Our target is the H/ACA RNA-protein complex protein Gar1 from Caldisphaera, possibly a single domain of it: MYNKKGEVLLPVPSNKKLELLGKPRNIIFNYILVNIENKGLKLKINSNVYDSKFNLIGKISDIIGNVNKPYAVVKLSKDKINMNDVFFVEVKRYWNRYHKR

Our starting binder is a nanobody of 113 residues: QVQLQESGGGLVQAGGSLRLSCAASGNIDVRDDMGWYRQAPGKEREFVAAILSGGSTHYADSVKGRFTISRDNAKNTVYLQMNSLKPEDTAVYYCASISDAYWGQGTQVTVSS

In silico complex, binder last:
Amino acid sequence: MYNKKGEVLLPVPSNKKLELLGKPRNIIFNYILVNIENKGLKLKINSNVYDSKFNLIGKISDIIGNVNKPYAVVKLSKDKINMNDVFFVEVKRYWNRYHKR
Amino acid sequence: QVQLQESGGGLVQAGGSLRLSCAASGNIDVRDDMGWYRQAPGKEREFVAAILSGGSTHYADSVKGRFTISRDNAKNTVYLQMNSLKPEDTAVYYCASISDAYWGQGTQVTVSS
Repeated sequence: MYNKKGEVLLPVPSNKKLELLGKPRNIIFNYILVNIENKGLKLKINSNVYDSKFNLIGKISDIIGNVNKPYAVVKLSKDKINMNDVFFVEVKRYWNRYHKR
Repeated sequence: QVQLQESGGGLVQAGGSLRLSCAASGNIDVRDDMGWYRQAPGKEREFVAAILSGGSTHYADSVKGRFTISRDNAKNTVYLQMNSLKPEDTAVYYCASISDAYWGQGTQVTVSS
């Protein structure tokens, strides 16, 4: 659930986490292309995408480009996007917090 | 109830250095994706730096080459080394757990000319 300012009402569920996606490249209609700057990232279609203030901005729609310079295509859920921002994507967390012996 | 506690802020002259610390507690593990943000008066909060679980680091263009994010896993603490400080670096600096989308309470950094 999000408040009227688009802020995420966190914390993130224990089975999910945010990972760095990258900086926006350009907007085409209601989609934004985002450089994938996290080389270890395993993107899943329909994953939620957040701005640097952790507000939801859209969902992963596609992954395009060549294997050396891939781009995420994000379907936007809001009209105004800061093109000097950095974006984050929700991914599955394999561990629910620390395991303490 | 505070899970991220920033410290090390203060007043410093331009060209000086300052080291911020962020002690994490509770369920926050600094081995996850961690970061620093800042908010100057009258401006929106902006990304400064991140250190990812794999150890790679990422910086805003405005601080690249001057700031260094690091962590000490044994102390569950994240650091921001700020060198060559400028008046435009004046802001409240927030530690963040990026993985959990959680901010700390912030520490004031004021850079005078």

Numbering runs sequentially along each chain, with no antibody scheme. All structures here are models, and computation alone tells us whether a mutation helps, hurts or leaves binding unchanged.

The site combines strands and loops, with hydrophobic side chains such as the target's L18, L20, F54, V86 and F88 set among charged ones. From the binder's CDR3, I98 touches the target's L18 and F88, while S99 forms a backbone hydrogen bond with L18. In CDR2, L52 and H58 rest against the target's L20. The binder's D32 and D100 form salt bridges with the target's R93, and its D33 lies near the target's E19. The framework joins in through Y37, E44, F47, D61 and W103.

We compare each candidate with the incumbent, the best design so far.

## Candidate 1: positions 29, 100 and 101

We begin with D to S at position 29 in CDR1, plus D to Y at position 100 and A to Q at position 101 in CDR3. The combination is predicted to impair binding, and none of it is kept. The binder's D100 gives up the charge that paired with the target's R93 and R97, and A101 is replaced beside the target's F54. With no reliable model of the complex, we cannot single out a cause.

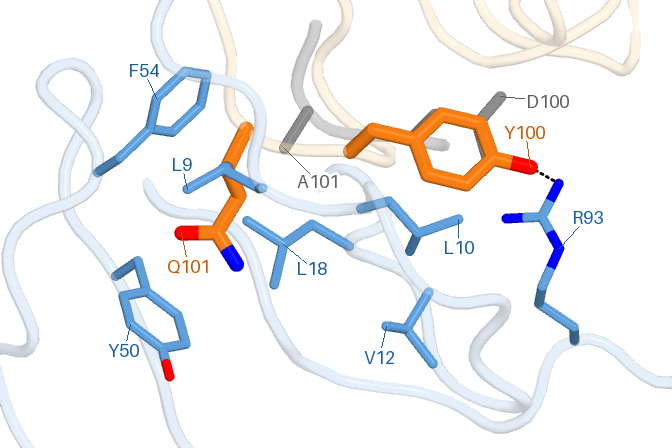
A to Q at position 101 and D to Y at position 100 near the target's L18, F54 and R93, with old side chains gray, new ones orange and target residues blue. Dashes in these pictures mark polar contacts in a single prediction; the text follows the consensus of the predictions, so the two can differ.

## Candidate 2: position 33

Next is D to V at position 33 in CDR1. This is predicted to boost binding greatly, and it becomes the incumbent. The aspartate held a negative charge close to the target's E19, whereas valine sits against that residue without repelling it. The binder's S53 also gains a hydrogen bond to E19, and S99 adds one to the backbone of the target's L18. A few contacts elsewhere lapse, but relief of the repulsion plausibly outweighs them.

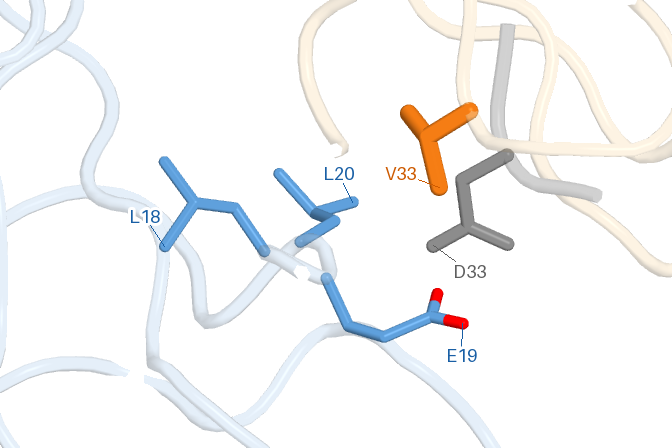
D to V at position 33, with the target's L18, E19 and L20.

## Candidate 3: position 31

Changing R to Y at position 31, also in CDR1, gives a design expected to be a weaker binder, so we discard it. Neither side chain holds a lasting contact with the target. The binder's S53 loses its hydrogen bond to the target's E19, and D100 leaves the target's L10, so the effect may be indirect.

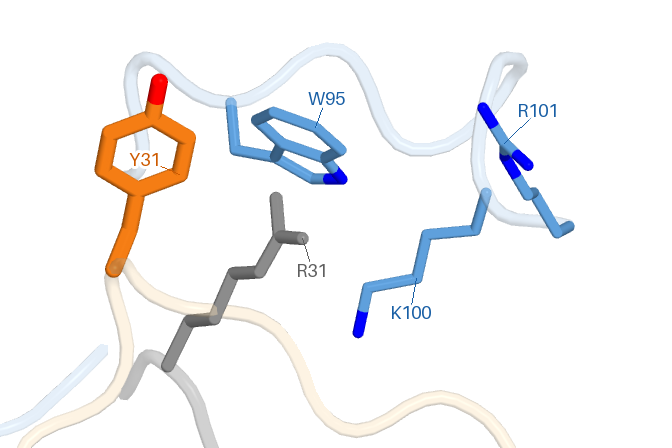
R to Y at position 31, with the target's W95, K100 and R101.

## Candidate 4: position 58

With H to I at position 58 in CDR2, predicted binding is essentially unchanged, and the incumbent stays. Both side chains lean on the target's L20, a leucine that apparently accepts either a ring or an aliphatic neighbor.

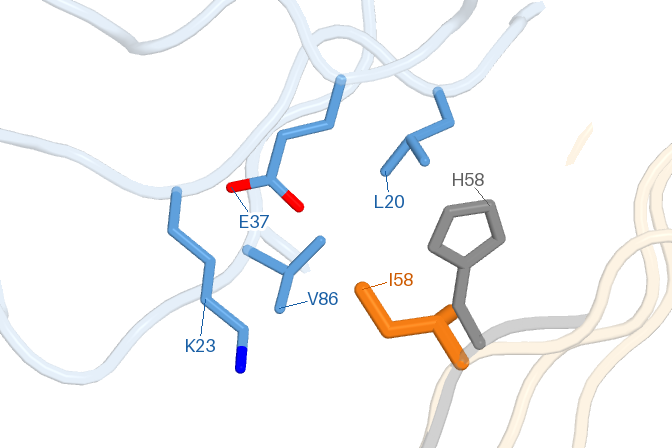
H to I at position 58, with the target's L20, K23, E37 and V86.

## Candidate 5: positions 99, 100 and 101

Here CDR3 takes S to D at position 99, D to M at position 100 and A to I at position 101. The candidate is predicted to bind far worse and is dropped. The original residues supplied hydrogen bonds to the target's L18, a salt bridge to its R93 and contact with its P11 and F54. No convincing arrangement emerges, so the individual costs are unknown.

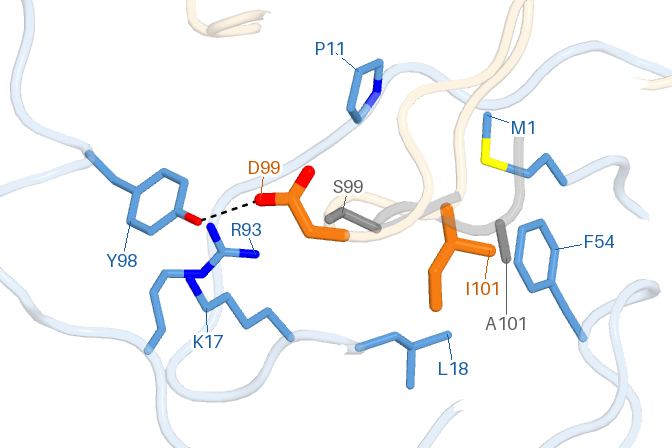
A to I at position 101 and S to D at position 99, with the target's P11, K17, L18 and F54.

## Candidate 6: positions 52, 98 and 100

Now take L to V at position 52, I to K at position 98 and D to H at position 100. Together they are predicted to diminish binding sharply, and we keep the incumbent. Lysine brings a charge where isoleucine met the target's F54 and F88, which could be costly. But the residues facing the target's L20 and R93 change too, and the placement is too uncertain to separate these effects.

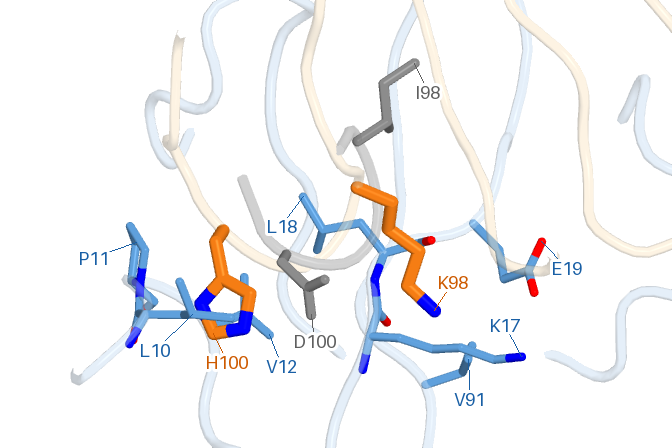
I to K at position 98 and D to H at position 100, laid onto the incumbent's pose, with the target's L10, K17 and L18.

## Candidate 7: positions 31, 58 and 98

This candidate combines R to A at position 31, H to D at position 58 and I to V at position 98. It is expected to be a much weaker binder and goes no further. Aspartate may be a poor neighbor for the target's L20, and valine offers less surface to its F54 and F88. Without a dependable structure, these remain guesses.

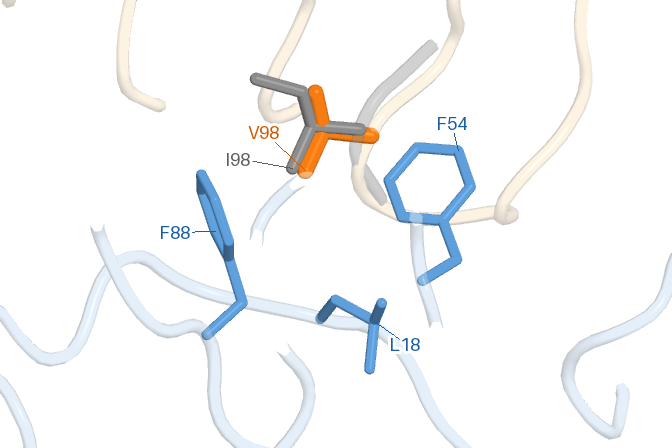
I to V at position 98, with the target's L18, F54 and F88.

## Candidate 8: position 100

On its own, D to Y at position 100 is predicted to impair binding, and the incumbent holds. Tyrosine lies against the target's R93 but cannot reproduce the salt bridge. The binder's D32 also leaves R93, pairing with the target's K17, and W103 loses touch with the target's K53. In this pose, the ring seems an inadequate trade for the charge pairing.

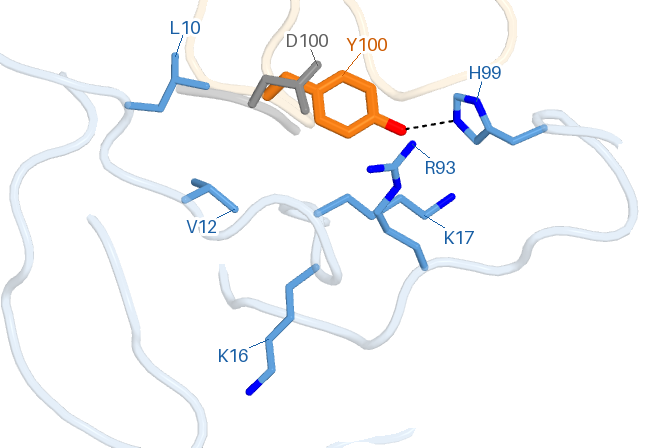
D to Y at position 100, with the target's L10, K17 and R93.

## Candidate 9: position 99

The mutation S to T at position 99 is predicted to diminish binding severely, so serine stays. Threonine adds only a methyl group, yet both the backbone and side-chain hydrogen bonds to the target's L18 disappear, leaving contact with its K17. The binder's S53 also loses the target's E19, and D32 loses the target's R93. A branched side chain probably fits badly so near the target's backbone.

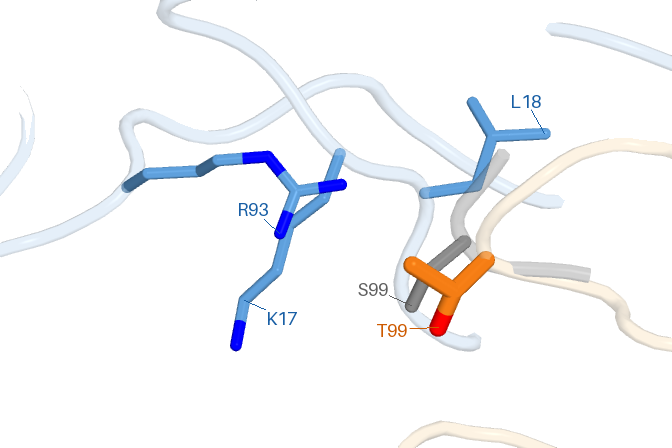
S to T at position 99, with the target's K17, L18 and R93.

## Candidate 10: positions 31, 32 and 102

We turn to R to P at position 31, D to E at position 32 and Y to L at position 102. Predicted binding is far worse, and the set is rejected. Proline restricts the CDR1 backbone, glutamate lengthens the acid that paired with the target's R93, and leucine replaces a ring beside the target's L10. The complex cannot be modelled reliably, leaving the cause open.

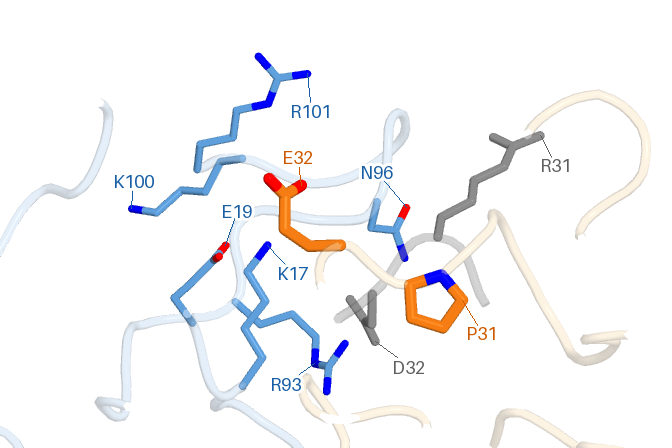
D to E at position 32 and R to P at position 31, with the target's K17, E19 and R93.

## Candidate 11: positions 31, 52 and 102

Consider R to H at position 31, L to Y at position 52 and Y to M at position 102. This trio is predicted to impair binding heavily and is set aside. Tyrosine might crowd the target's L20, while methionine changes the contact with its L10, but there is no trustworthy pose in which to check either idea.

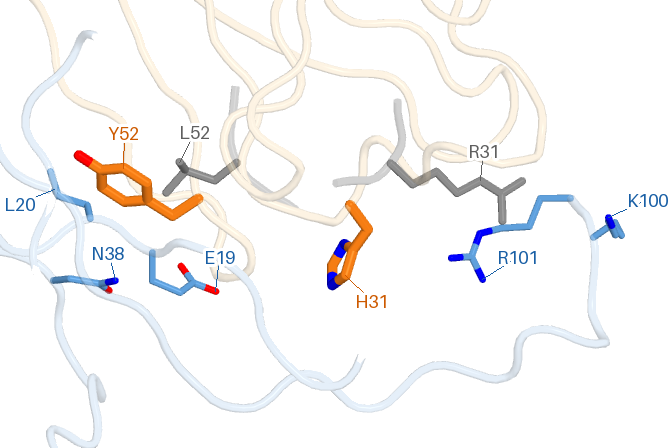
L to Y at position 52 and R to H at position 31, with the target's E19, L20 and N38.

## Candidate 12: positions 33, 98 and 100

With V to L at position 33, I to V at position 98 and D to Y at position 100, we expect a much weaker binder, and the incumbent remains. The tyrosine was already unfavorable on this background. Extra bulk beside the target's E19, or less beside its F54 and F88, could add to that, though the binder finds no clear position on the target.

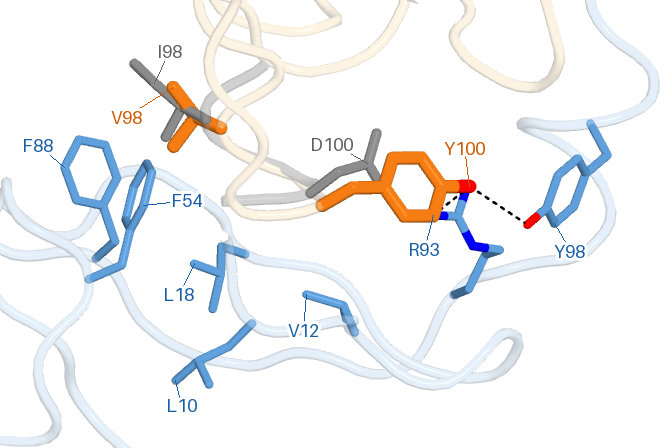
D to Y at position 100 and I to V at position 98, with the target's L18, F54, F88 and R93.

## Candidate 13: position 52

In CDR2, L to A at position 52 is predicted to improve binding, and this design takes over as incumbent, carrying V33 with it. Alanine still reaches the target's L20, and the pose shifts. The binder's A50 now meets the target's F88, F47 meets the target's S52, and D32 pairs with the target's K17, while CDR3 lets go of the target's L10 and P11. The smaller side chain may allow the nanobody to seat more comfortably.

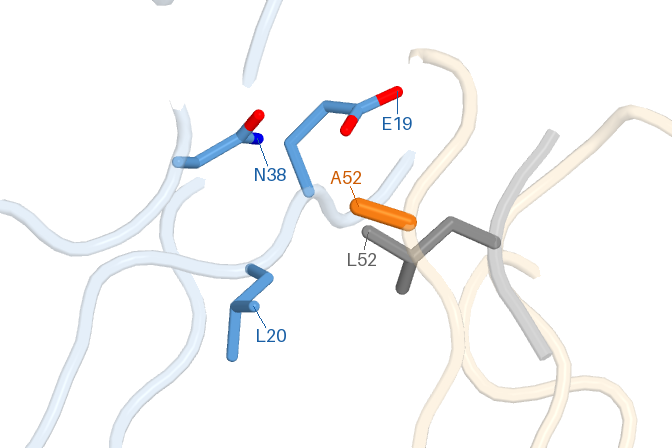
L to A at position 52, with the target's E19, L20 and N38.

## Candidate 14: positions 32, 100 and 101

Next come D to Y at position 32, D to Y at position 100 and A to M at position 101. The design is predicted to bind about equally well and is not adopted. Salt bridges to the target's K17 and R93 vanish as the pose moves. In exchange, the binder's Y32 lies along K17, Y100 touches the target's V12, and M101 spans the target's L18 and F54. New packing may roughly offset the lost charge pairs.

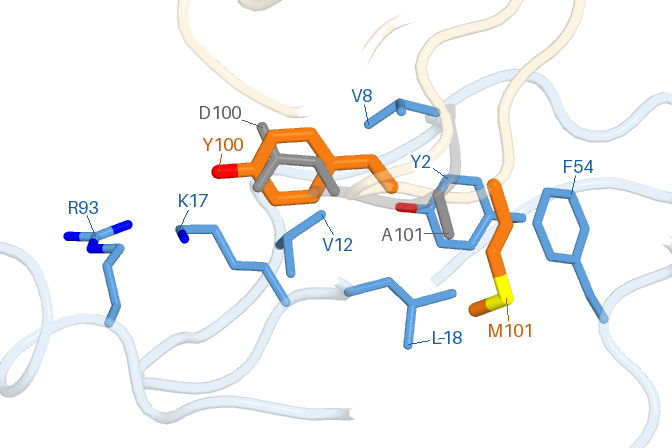
A to M at position 101 and D to Y at position 100, with the target's V12, L18, F54 and R93.

## Candidate 15: positions 27, 28 and 99

Combining N to S at position 27, I to G at position 28 and S to V at position 99 is predicted to diminish binding greatly, so we keep none of them. The CDR1 positions have no persistent target contact before or after. Valine, like threonine, touches the target's K17 and loses the hydrogen bond to L18. The pose shifts, and the binder's D100 parts from the target's R93. Branching at 99 is again a suspect, though the CDR1 mutations may contribute.

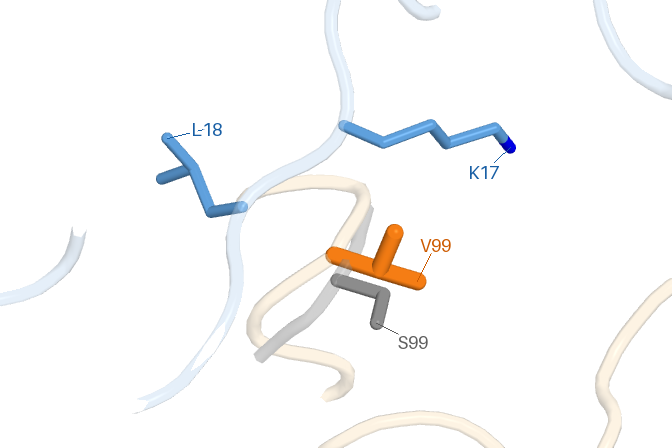
S to V at position 99, with the target's K17 and L18.

## Candidate 16: position 98

Tried alone, I to V at position 98 is predicted to leave binding much as it is, and isoleucine is retained. Valine keeps contact with the target's F54 and F88. On this background at least, a slightly shorter hydrophobic side chain seems sufficient.

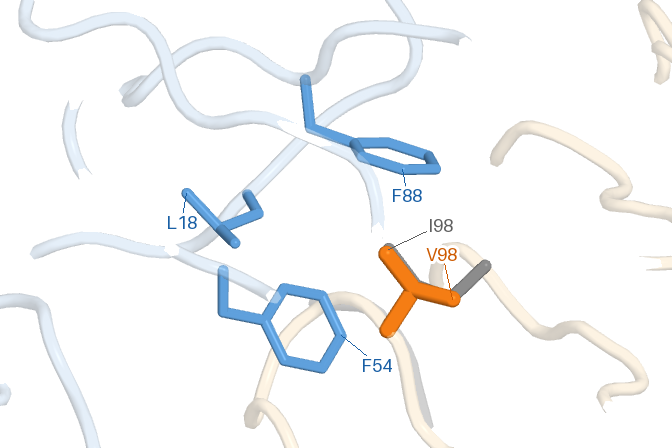
I to V at position 98, with the target's L18, F54 and F88.

## Candidate 17: position 53

For S to N at position 53 in CDR2, predicted binding holds steady, and so does the incumbent. Serine's hydrogen bond to the target's E19 gives way to a glancing contact, while the binder's H58 picks up the target's K23. That hydrogen bond appears dispensable here, or its loss is compensated.

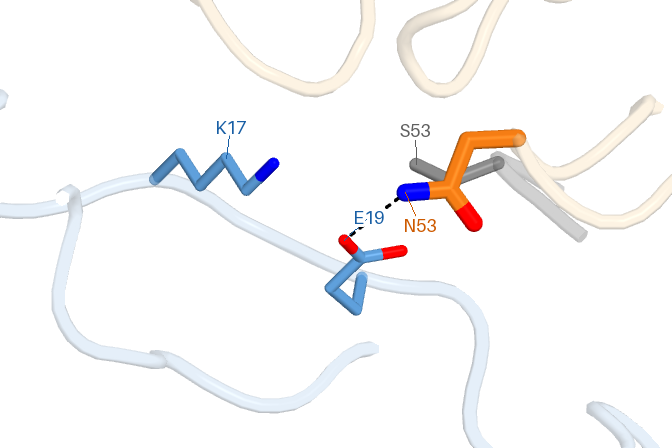
S to N at position 53, with the target's K17 and E19.

## Candidate 18: positions 33, 100 and 101

Now we have V to A at position 33, D to Y at position 100 and A to Q at position 101. This candidate is expected to be a stronger binder and becomes the incumbent. The binder's A33 stays against the target's E19. In a shifted pose, Y100 rests on the target's P13 in place of the R93 salt bridge. The binder's Q101 hydrogen-bonds to the target's K16 and lies along K16, L18 and F54, suiting a spot that is partly polar and partly hydrophobic.

No mutation can take sole credit. The same CDR3 pair appeared in candidate 1, which was predicted to bind worse, so context evidently matters.

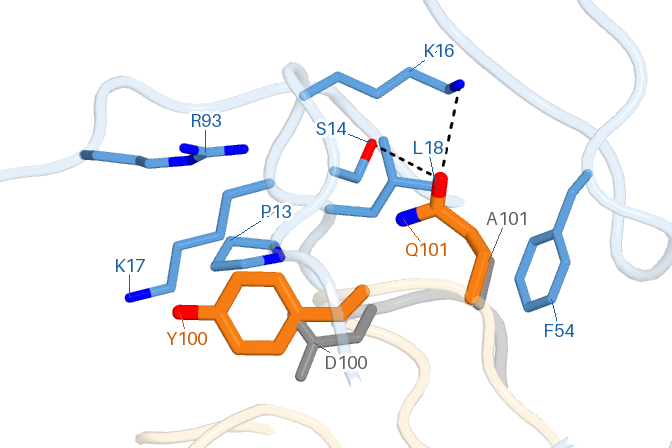
A to Q at position 101 and D to Y at position 100, with the target's P13, K16, L18 and F54.

## Candidate 19: position 57

Changing T to Y at position 57 in CDR2 makes no appreciable difference to predicted binding, and threonine stays. Both residues only graze the target's L20 and E37, so the larger ring seems to find little to engage.

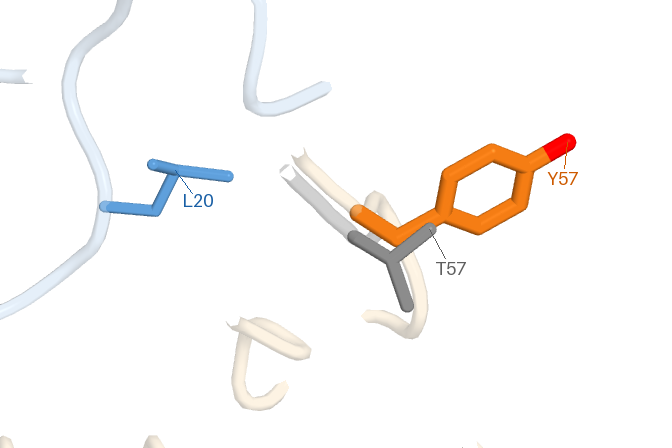
T to Y at position 57, with the target's L20.

The best design overall is candidate 18: QVQLQESGGGLVQAGGSLRLSCAASGNIDVRDAMGWYRQAPGKEREFVAAIASGGSTHYADSVKGRFTISRDNAKNTVYLQMNSLKPEDTAVYYCASISYQYWGQGTQVTVSS

It differs from the start by A33, A52, Y100 and Q101. It is predicted to bind far better, and its interface is modelled with confidence.

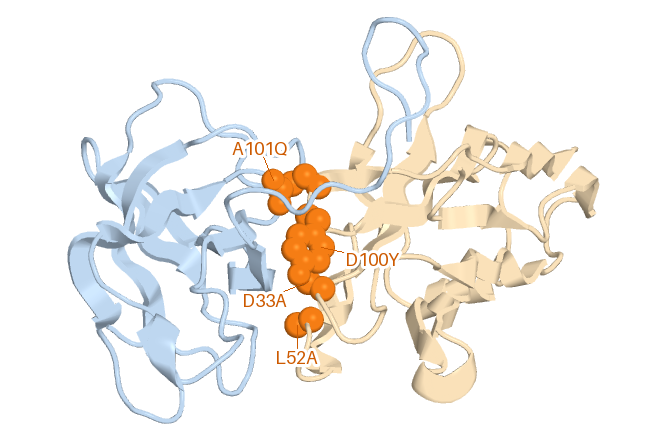
The whole final complex, with the target pale blue, the binder pale orange and side chains that differ from the start as orange spheres.

So what does this target want? The predictions favor a small, uncharged residue at binder position 33, facing the target's E19, and alanine over leucine at 52, facing its L20. They favor serine at 99, hydrogen-bonded to the backbone of the target's L18, and isoleucine or valine at 98, against its F54 and F88.

At 100 and 101, they favor tyrosine by the target's P13 and glutamine by its K16, but only as tested together with A33 and A52. Binder positions 53, 57 and 58 tolerate the single substitutions tried. The modelled framework supports all this, with F47 against the target's V86 and F88, W103 against its F54, and E44 and D61 paired with its K53 and K23.

Above all, the predictions argue against an acid at 33 and a branched side chain at 99. They also counsel caution in replacing the binder's R31, despite its lack of steady contact, and in giving up the salt bridge at 100 without new contacts to compensate.